The target was a DUF2947 family protein from Oceanospirillaceae.

The target's sequence: MSNYVPLSSFSKSWVFNRQDPFVSEEDKREIKWLSESKAADIWRDYISANHLHPELLKEEDWVVDTANEAGREAWEPRWESEEESLPDFVVEHLSHWGDDTKVFYCCSSDIVFETTWGVFKRTWKAFLFLDNGPVLVGRKKKQGVQFCTDGFARVLNRPV

The starting nanobody, numbered sequentially along its chain: QVQLQESGGGLVQAGGSLRLSCAASGNIFSRRNSGWYRQAPGKEREFVASITVDDSINYADSVKGRFTISRDNAKNTVYLQMNSLKPEDTAVYYCAVLRLGATTAVADVKYWGQGTQVTVSS

Here is the predicted structure of the unmutated complex.
Amino acid sequence: MSNYVPLSSFSKSWVFNRQDPFVSEEDKREIKWLSESKAADIWRDYISANHLHPELLKEEDWVVDTANEAGREAWEPRWESEEESLPDFVVEHLSHWGDDTKVFYCCSSDIVFETTWGVFKRTWKAFLFLDNGPVLVGRKKKQGVQFCTDGFARVLNRPV
Amino acid sequence: QVQLQESGGGLVQAGGSLRLSCAASGNIFSRRNSGWYRQAPGKEREFVASITVDDSINYADSVKGRFTISRDNAKNTVYLQMNSLKPEDTAVYYCAVLRLGATTAVADVKYWGQGTQVTVSS
Repeated sequence: MSNYVPLSSFSKSWVFNRQDPFVSEEDKREIKWLSESKAADIWRDYISANHLHPELLKEEDWVVDTANEAGREAWEPRWESEEESLPDFVVEHLSHWGDDTKVFYCCSSDIVFETTWGVFKRTWKAFLFLDNGPVLVGRKKKQGVQFCTDGFARVLNRPV
Repeated sequence: QVQLQESGGGLVQAGGSLRLSCAASGNIFSRRNSGWYRQAPGKEREFVASITVDDSINYADSVKGRFTISRDNAKNTVYLQMNSLKPEDTAVYYCAVLRLGATTAVADVKYWGQGTQVTVSS
């Protein structure tokens, strides 16, 4: 039984198939759509045991607790620009992640993608068509980033 | 900064046709939902048509069947083909880019164009 489902079967797989922002076939092969059961495990372990969507998170969830936010800055101007890179403050917050670090892009408890930090840095603009408050976390890492619907990216640290 | 420039407005007799174009800098129309809005003198700005990045289309009831929105991502341009024009269609027409996830509401417009006048004579 695989933890992965074909990316092409994702209902919004078109986000990875655009002419702009472009995602190479090599990078697309490294973007894994998790099965619903594995997505639920990742969401529970990294995001919330109690609430299933970013919009439903409450103050008791670590993601929305202001004590865990290390900063916030706008992500939309960079996303809209010709600049390919993530906002500098996001890259700086995640500077300890190597390019092969496994990352999870968590849209909801049943929609989670796994890739590497290196691939995400190249493809983040495609991912952000999935923009309902997704949370990026690293496997066995305490750093995270939430890309909020209000246009700010919140850089975060998980409590121990 | 995103800039939107409408063209194709003008004076036309009732029953006639016009095609509006909206050109933008960058690749904004492939990245955000976009649409057309209009404002007649003394009235509030109202929704006309929108097209989402995944090609879903919405029309106001007053223009369904007469107006067609389309997009050309290669030219970074959105169009409004207006057929069977009526004097009630007289307004300034605005191209718009919407906040992420939005489809129709005026309050959800992120960027407005400068507008182009459409005048339909009887």

Every structure and every effect on binding that you will meet here was predicted by computer, and none was measured.

We began with R31G, which was predicted to bind more weakly than the starting nanobody. Arg31, in the binder's CDR1 loop, had formed a salt bridge with the target's Asp20, hydrogen-bonded to the backbone of Trp79 and Ser81, and rested against Trp79 and Phe129. It had also sat near a like charge, the target's Lys125. With glycine, the complex could not be modelled with confidence. Removing the whole side chain presumably cost more than relieving that repulsion could repay.

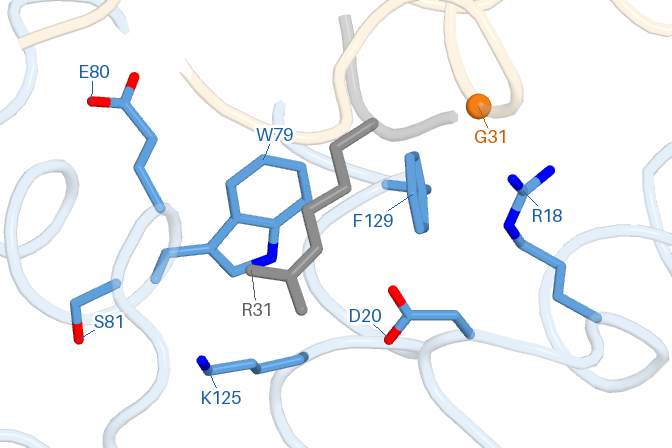
R31G, with the old side chain in gray, the new residue in orange and target residues, including Asp20, Trp79, Lys125 and Phe129, in blue. In every panel, a dashed line is a polar contact in that particular model; some don't hold up in repeat predictions, and the text doesn't count them.

The start therefore remained the parent, our best design so far. V53N, in CDR2, was inferior to it by the score. Val53 had lain against two aromatic rings of the target, Trp14 and Phe129, while its backbone hydrogen-bonded to the target's Arg18. Asparagine left no reliable binding pose. Its polar amide was probably a poor substitute for a compact hydrocarbon beside those rings.

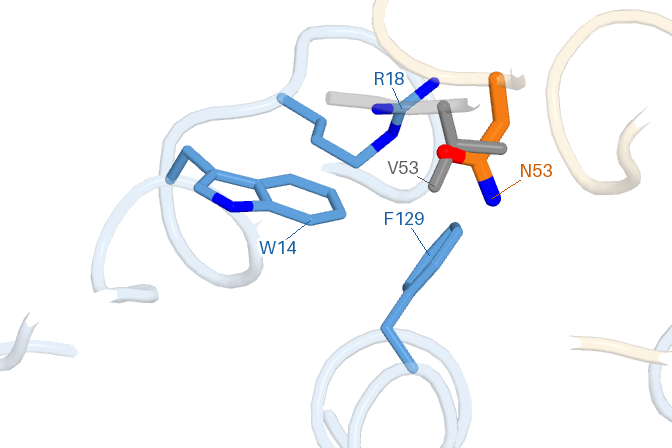
V53N beside the target's Trp14, Arg18 and Phe129.

Back in CDR1, I28H was expected to reduce affinity. The binder's Ile28 had leaned on Glu80, in a helix of the target. You might imagine histidine hydrogen-bonding to a glutamate, but no trustworthy arrangement emerged to show such a bond. Even a charged residue has a hydrocarbon stem, and isoleucine may have been the better partner for that.

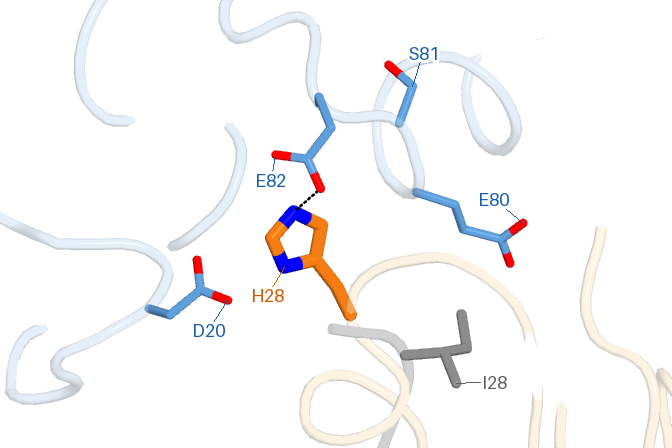
I28H near the target's Asp20, Glu80, Ser81 and Glu82.

V53E brought a predicted loss. The valine's contacts with the target's Trp14 and Phe129 gave way to an uncertain pose. The target's Arg18 might have looked like a partner for an acid, but its bond had been to the binder's backbone. The side chain itself met aromatic rings, where a charge would likely have been costly to bury.

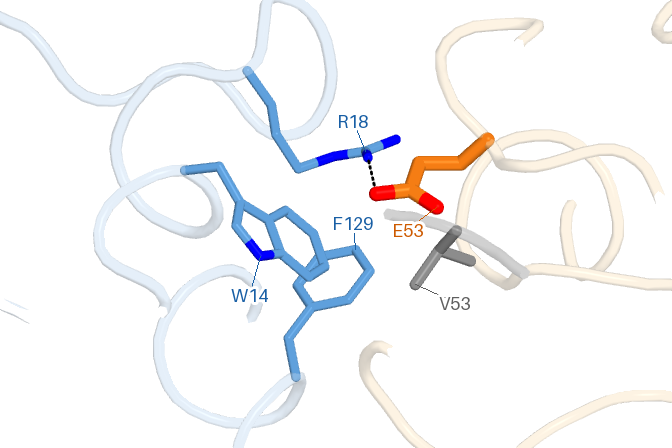
V53E with the target's Trp14, Arg18 and Phe129.

The design carrying R32V was predicted to bind more weakly. In the parent, Arg32 of CDR1 made salt bridges to the target's Glu76 and Glu80, about a helical turn apart, and lay against Glu80 too. With valine, the binder's placement became doubtful. A short side chain with no polar group could probably neither reach nor satisfy those acids.

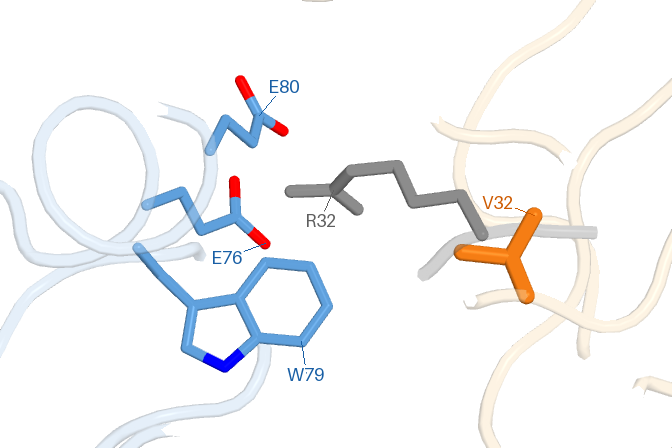
R32V facing the target's Glu76, Trp79 and Glu80.

With R31F, predicted binding was about the same as the parent's. Phenylalanine gave up the arginine's salt bridge and hydrogen bonds, kept contact with the target's Trp79 and Phe129, and added contact with Pro21 and Lys125. The clash of like charges was gone as well. Nonpolar contact apparently made up for the lost polar bonds, which suggested that a positive charge was dispensable here. A tie did not displace the parent.

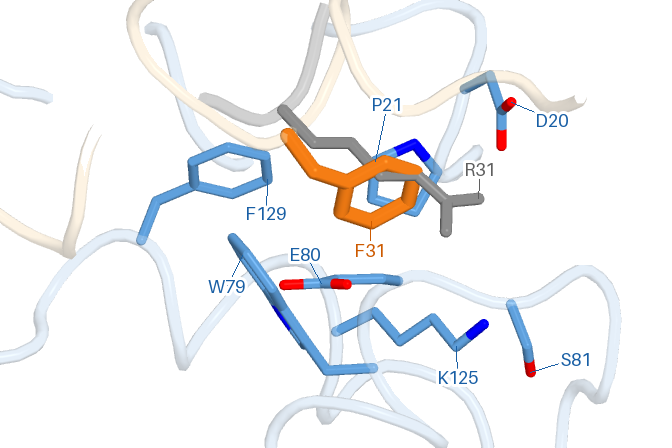
R31F among the target's Asp20, Pro21, Trp79, Lys125 and Phe129.

K110T, in CDR3, also scored level with the parent. Lys110 had formed a salt bridge with the target's Glu76, whereas threonine made no lasting contact. Elsewhere, the binder's Arg32 settled against the target's Trp79. Either that compensated, or the bridge had been worth little, as is common for ion pairs exposed to water.

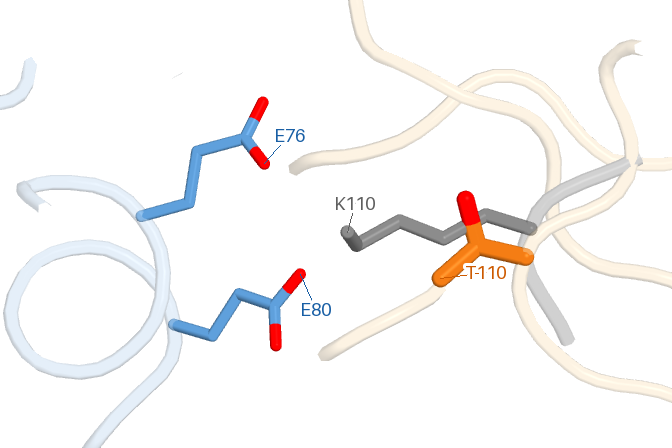
K110T near the target's Glu76 and Glu80.

Reversing a charge in CDR2 with D54K left the expected affinity essentially unchanged. Aspartate and lysine both touched the target's Trp14, and neither formed a salt bridge. The binder's Ser30 picked up a hydrogen bond to the target's Asp20, and its Arg32 again met Trp79, with no net benefit. The sign of the charge at position 54 seemed to matter little.

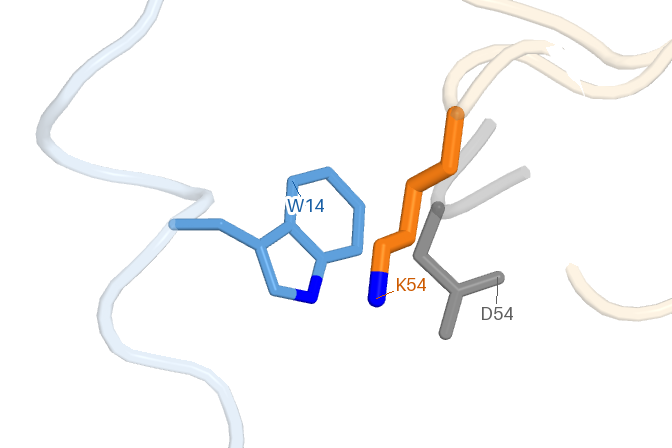
D54K next to the target's Trp14.

I28N came out inferior by the score. The isoleucine's contact with the target's Glu80 was replaced by no dependable pose. Asparagine is close to isoleucine in size, so this result, together with the histidine swap, hinted that nonpolar character or branched shape mattered at this position.

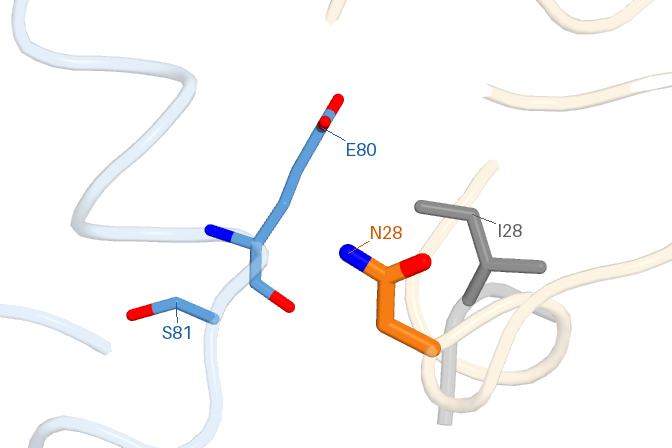
I28N beside the target's Glu80 and Ser81.

V53W produced a predicted loss too. Where valine had fitted against the target's Trp14 and Phe129, tryptophan gave no convincing complex. An aromatic side chain beside aromatic partners sounds attractive, but there may simply have been no room. Taken with asparagine and glutamate, it pointed to a position that needed to be both small and nonpolar.

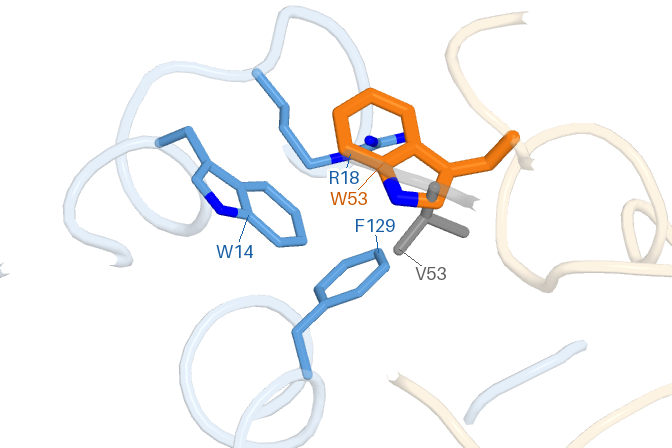
V53W with the target's Trp14, Arg18 and Phe129.

S34T made no appreciable difference to the score. Neither serine nor threonine at this CDR1 position kept up a contact with the target, so the extra methyl group presumably had nothing to gain or disturb. The starting nanobody was still the parent.

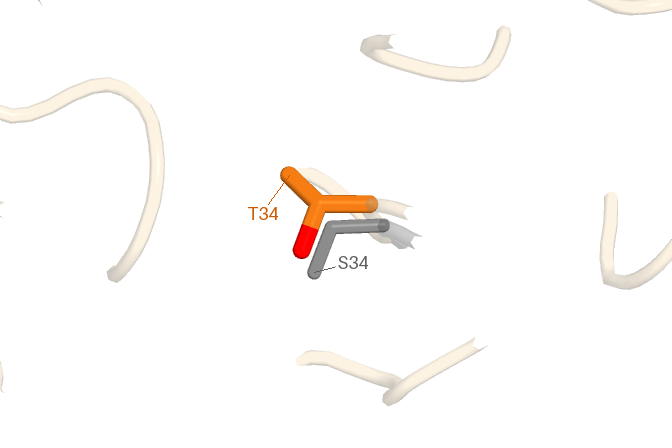
S34T, with no target residue close enough to be drawn.

R31W was predicted to bind far more tightly. Tryptophan gave up the arginine's polar bonds and nestled against the target's Asp20, Pro21, Trp79, Lys125 and Phe129. Those were phenylalanine's partners with the addition of Asp20. The larger double ring probably filled the space more completely, spanning from the loop that holds Asp20 and Pro21 to the helices that hold the others, without bringing a positive charge near Lys125. This design became the parent.

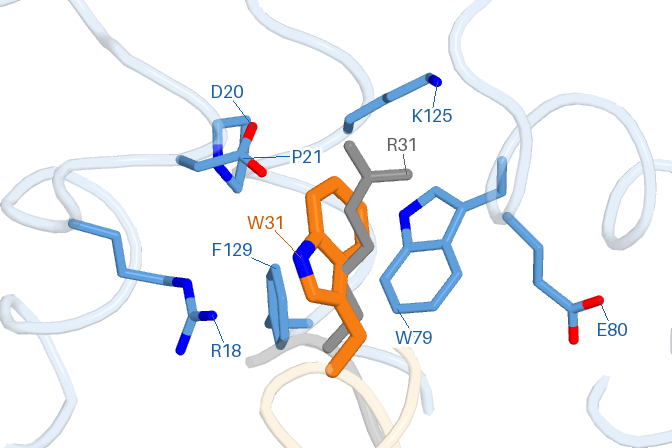
R31W among the target's Asp20, Pro21, Trp79, Lys125 and Phe129.

Against that new parent, W31M was a large predicted loss. Methionine still reached the target's Pro21, Trp79, Lys125 and Phe129, but it no longer touched Asp20. Notice how similar the two sets of partners were. A thin, flexible chain can touch much the same residues as a broad, rigid ring while covering less surface, and that may have been the difference.

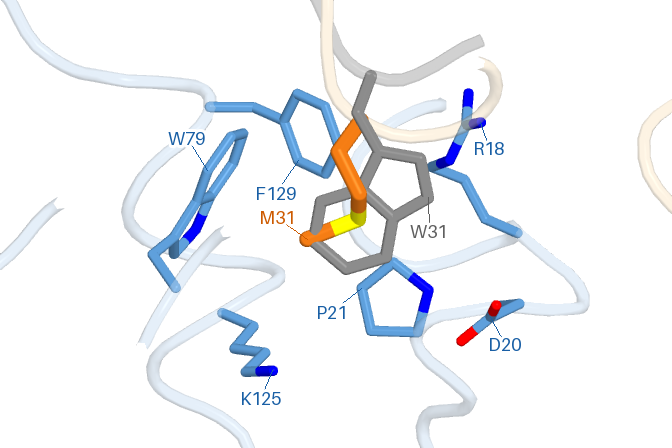
W31M with the target's Asp20, Pro21, Trp79, Lys125 and Phe129.

D54F was expected to reduce affinity. Phenylalanine lay against the target's Trp14, as aspartate had, and the binder's Tyr111 even gained a hydrogen bond to the target's Glu76. The contacts did not explain the decline. Since lysine had been tolerated in the earlier parent, one possibility was that this position preferred a side chain comfortable in water.

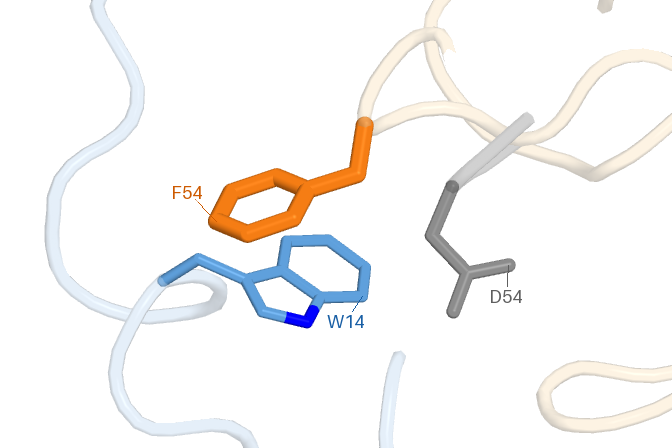
D54F next to the target's Trp14.

R32Y was roughly equal to the parent by the score. Tyrosine lost the arginine's salt bridges to the target's Glu76 and Glu80, but it stayed against Trp79 and Glu80 and hydrogen-bonded to Glu80. Meanwhile, the binder's Ile28 lost touch with that glutamate. Set beside the valine result, this suggested that reach and a hydrogen-bonding tip could stand in for charge. Arg32 was retained.

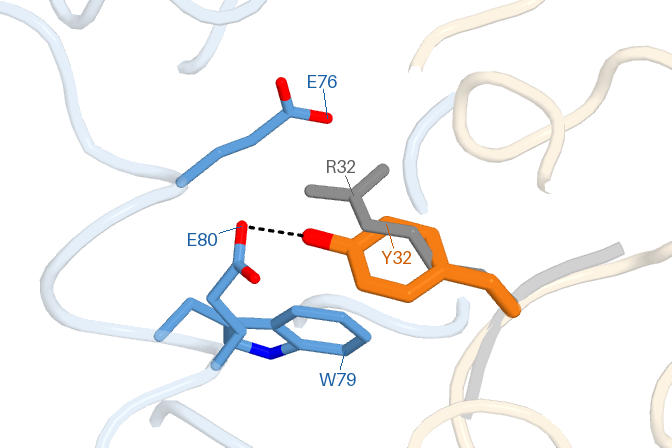
R32Y facing the target's Glu76, Trp79 and Glu80.

The W31V design was predicted to bind much more weakly. The tryptophan's broad contact, from the target's Asp20 and Pro21 across to Trp79, Lys125 and Phe129, gave way to a model too uncertain to interpret. Valine, like glycine, was probably too small to span the site. Being hydrophobic did not appear to be enough.

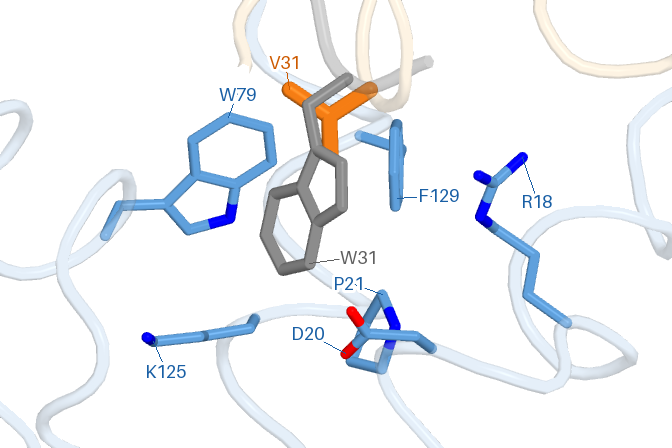
W31V with the target's Asp20, Pro21, Trp79, Lys125 and Phe129.

Y111H, in CDR3, delivered a large predicted gain. Histidine did what tyrosine had done, lying against the target's Glu80 and hydrogen-bonding to it. The new contact appeared elsewhere, as a hydrogen bond from the binder's Arg99 to the target's Asn132. The smaller ring may have let CDR3 settle more favorably, and histidine can carry a partial positive charge beside an acid, but the contacts alone did not account for so large an effect. We carried R31W+Y111H forward as the parent.

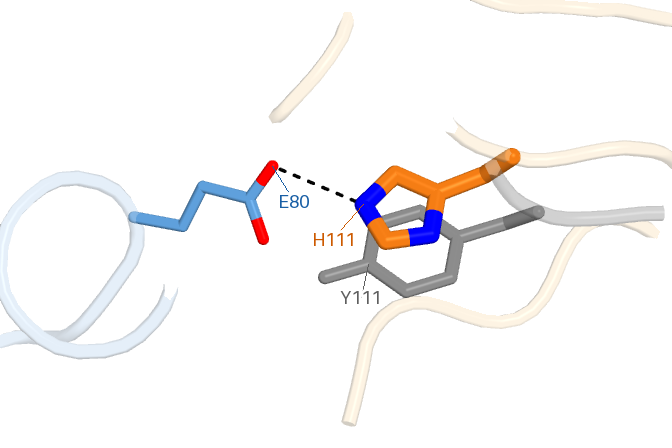
Y111H beside the target's Glu80.

G101Y, also in CDR3, was expected to enhance affinity. Gly101 had offered only a backbone hydrogen bond to the target's Asp131. Tyrosine preserved that bond and laid its side chain against the target's Lys12, Leu130, Asp131 and Asn132, all in loops. Its neighbors in the binder adjusted too. Leu100 came against Lys12, while Arg99 lost its bond to Asn132 and came against Asp131. The ring probably helped by covering surface that glycine had left unused, and replacing glycine may also have steadied the loop. This swap was kept.

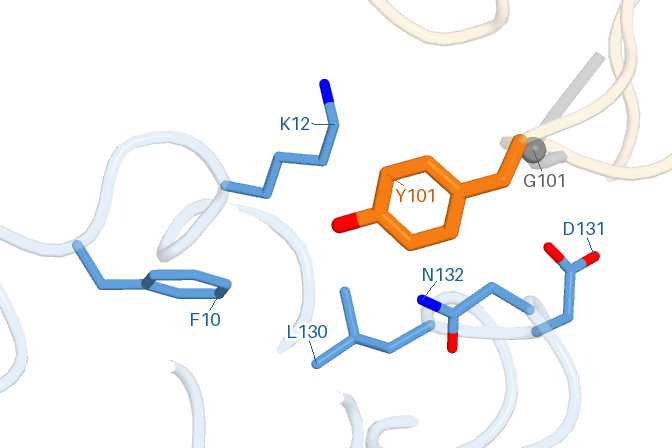
G101Y among the target's Lys12, Leu130, Asp131 and Asn132.

That made R31W+G101Y+Y111H the best design overall, far superior to the start by the score and with a confidently modelled interface.

Its sequence was: QVQLQESGGGLVQAGGSLRLSCAASGNIFSWRNSGWYRQAPGKEREFVASITVDDSINYADSVKGRFTISRDNAKNTVYLQMNSLKPEDTAVYYCAVLRLYATTAVADVKHWGQGTQVTVSS

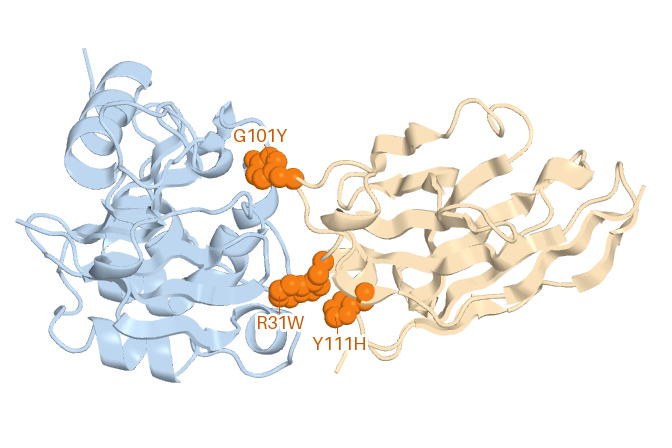
The whole final complex, with the target in pale blue, the binder in pale orange and the side chains that differ from the start as orange spheres.

So what did this target want from a binder? The predictions favored a large, flat aromatic side chain at binder position 31, among the target's Asp20, Pro21, Trp79, Lys125 and Phe129, and tryptophan was clearly the best of those tried. They favored tyrosine over glycine at 101, covering the target's Lys12 and its Leu130 to Asn132 loop while keeping the backbone bond to Asp131.

Along the target's acidic helix, they favored histidine at binder position 111, bonded to Glu80, and a long hydrogen-bond donor at 32. Tyrosine served about as well there as arginine, which in the final model formed salt bridges with the target's Glu76, Glu80 and Asp131. They also favored keeping two branched, nonpolar binder residues, Ile28 against the target's Glu80 and Val53 against its Trp14. There was more freedom at binder positions 34 and 110, which tolerated threonine, and at 54, which tolerated either charge.

The things to avoid, by these predictions, were small or slender replacements for tryptophan at binder position 31, a short nonpolar residue at 32, polar swaps at 28, polar or bulky ones at 53, and phenylalanine at 54. Added bulk was favored only where the target seemed to have room for it.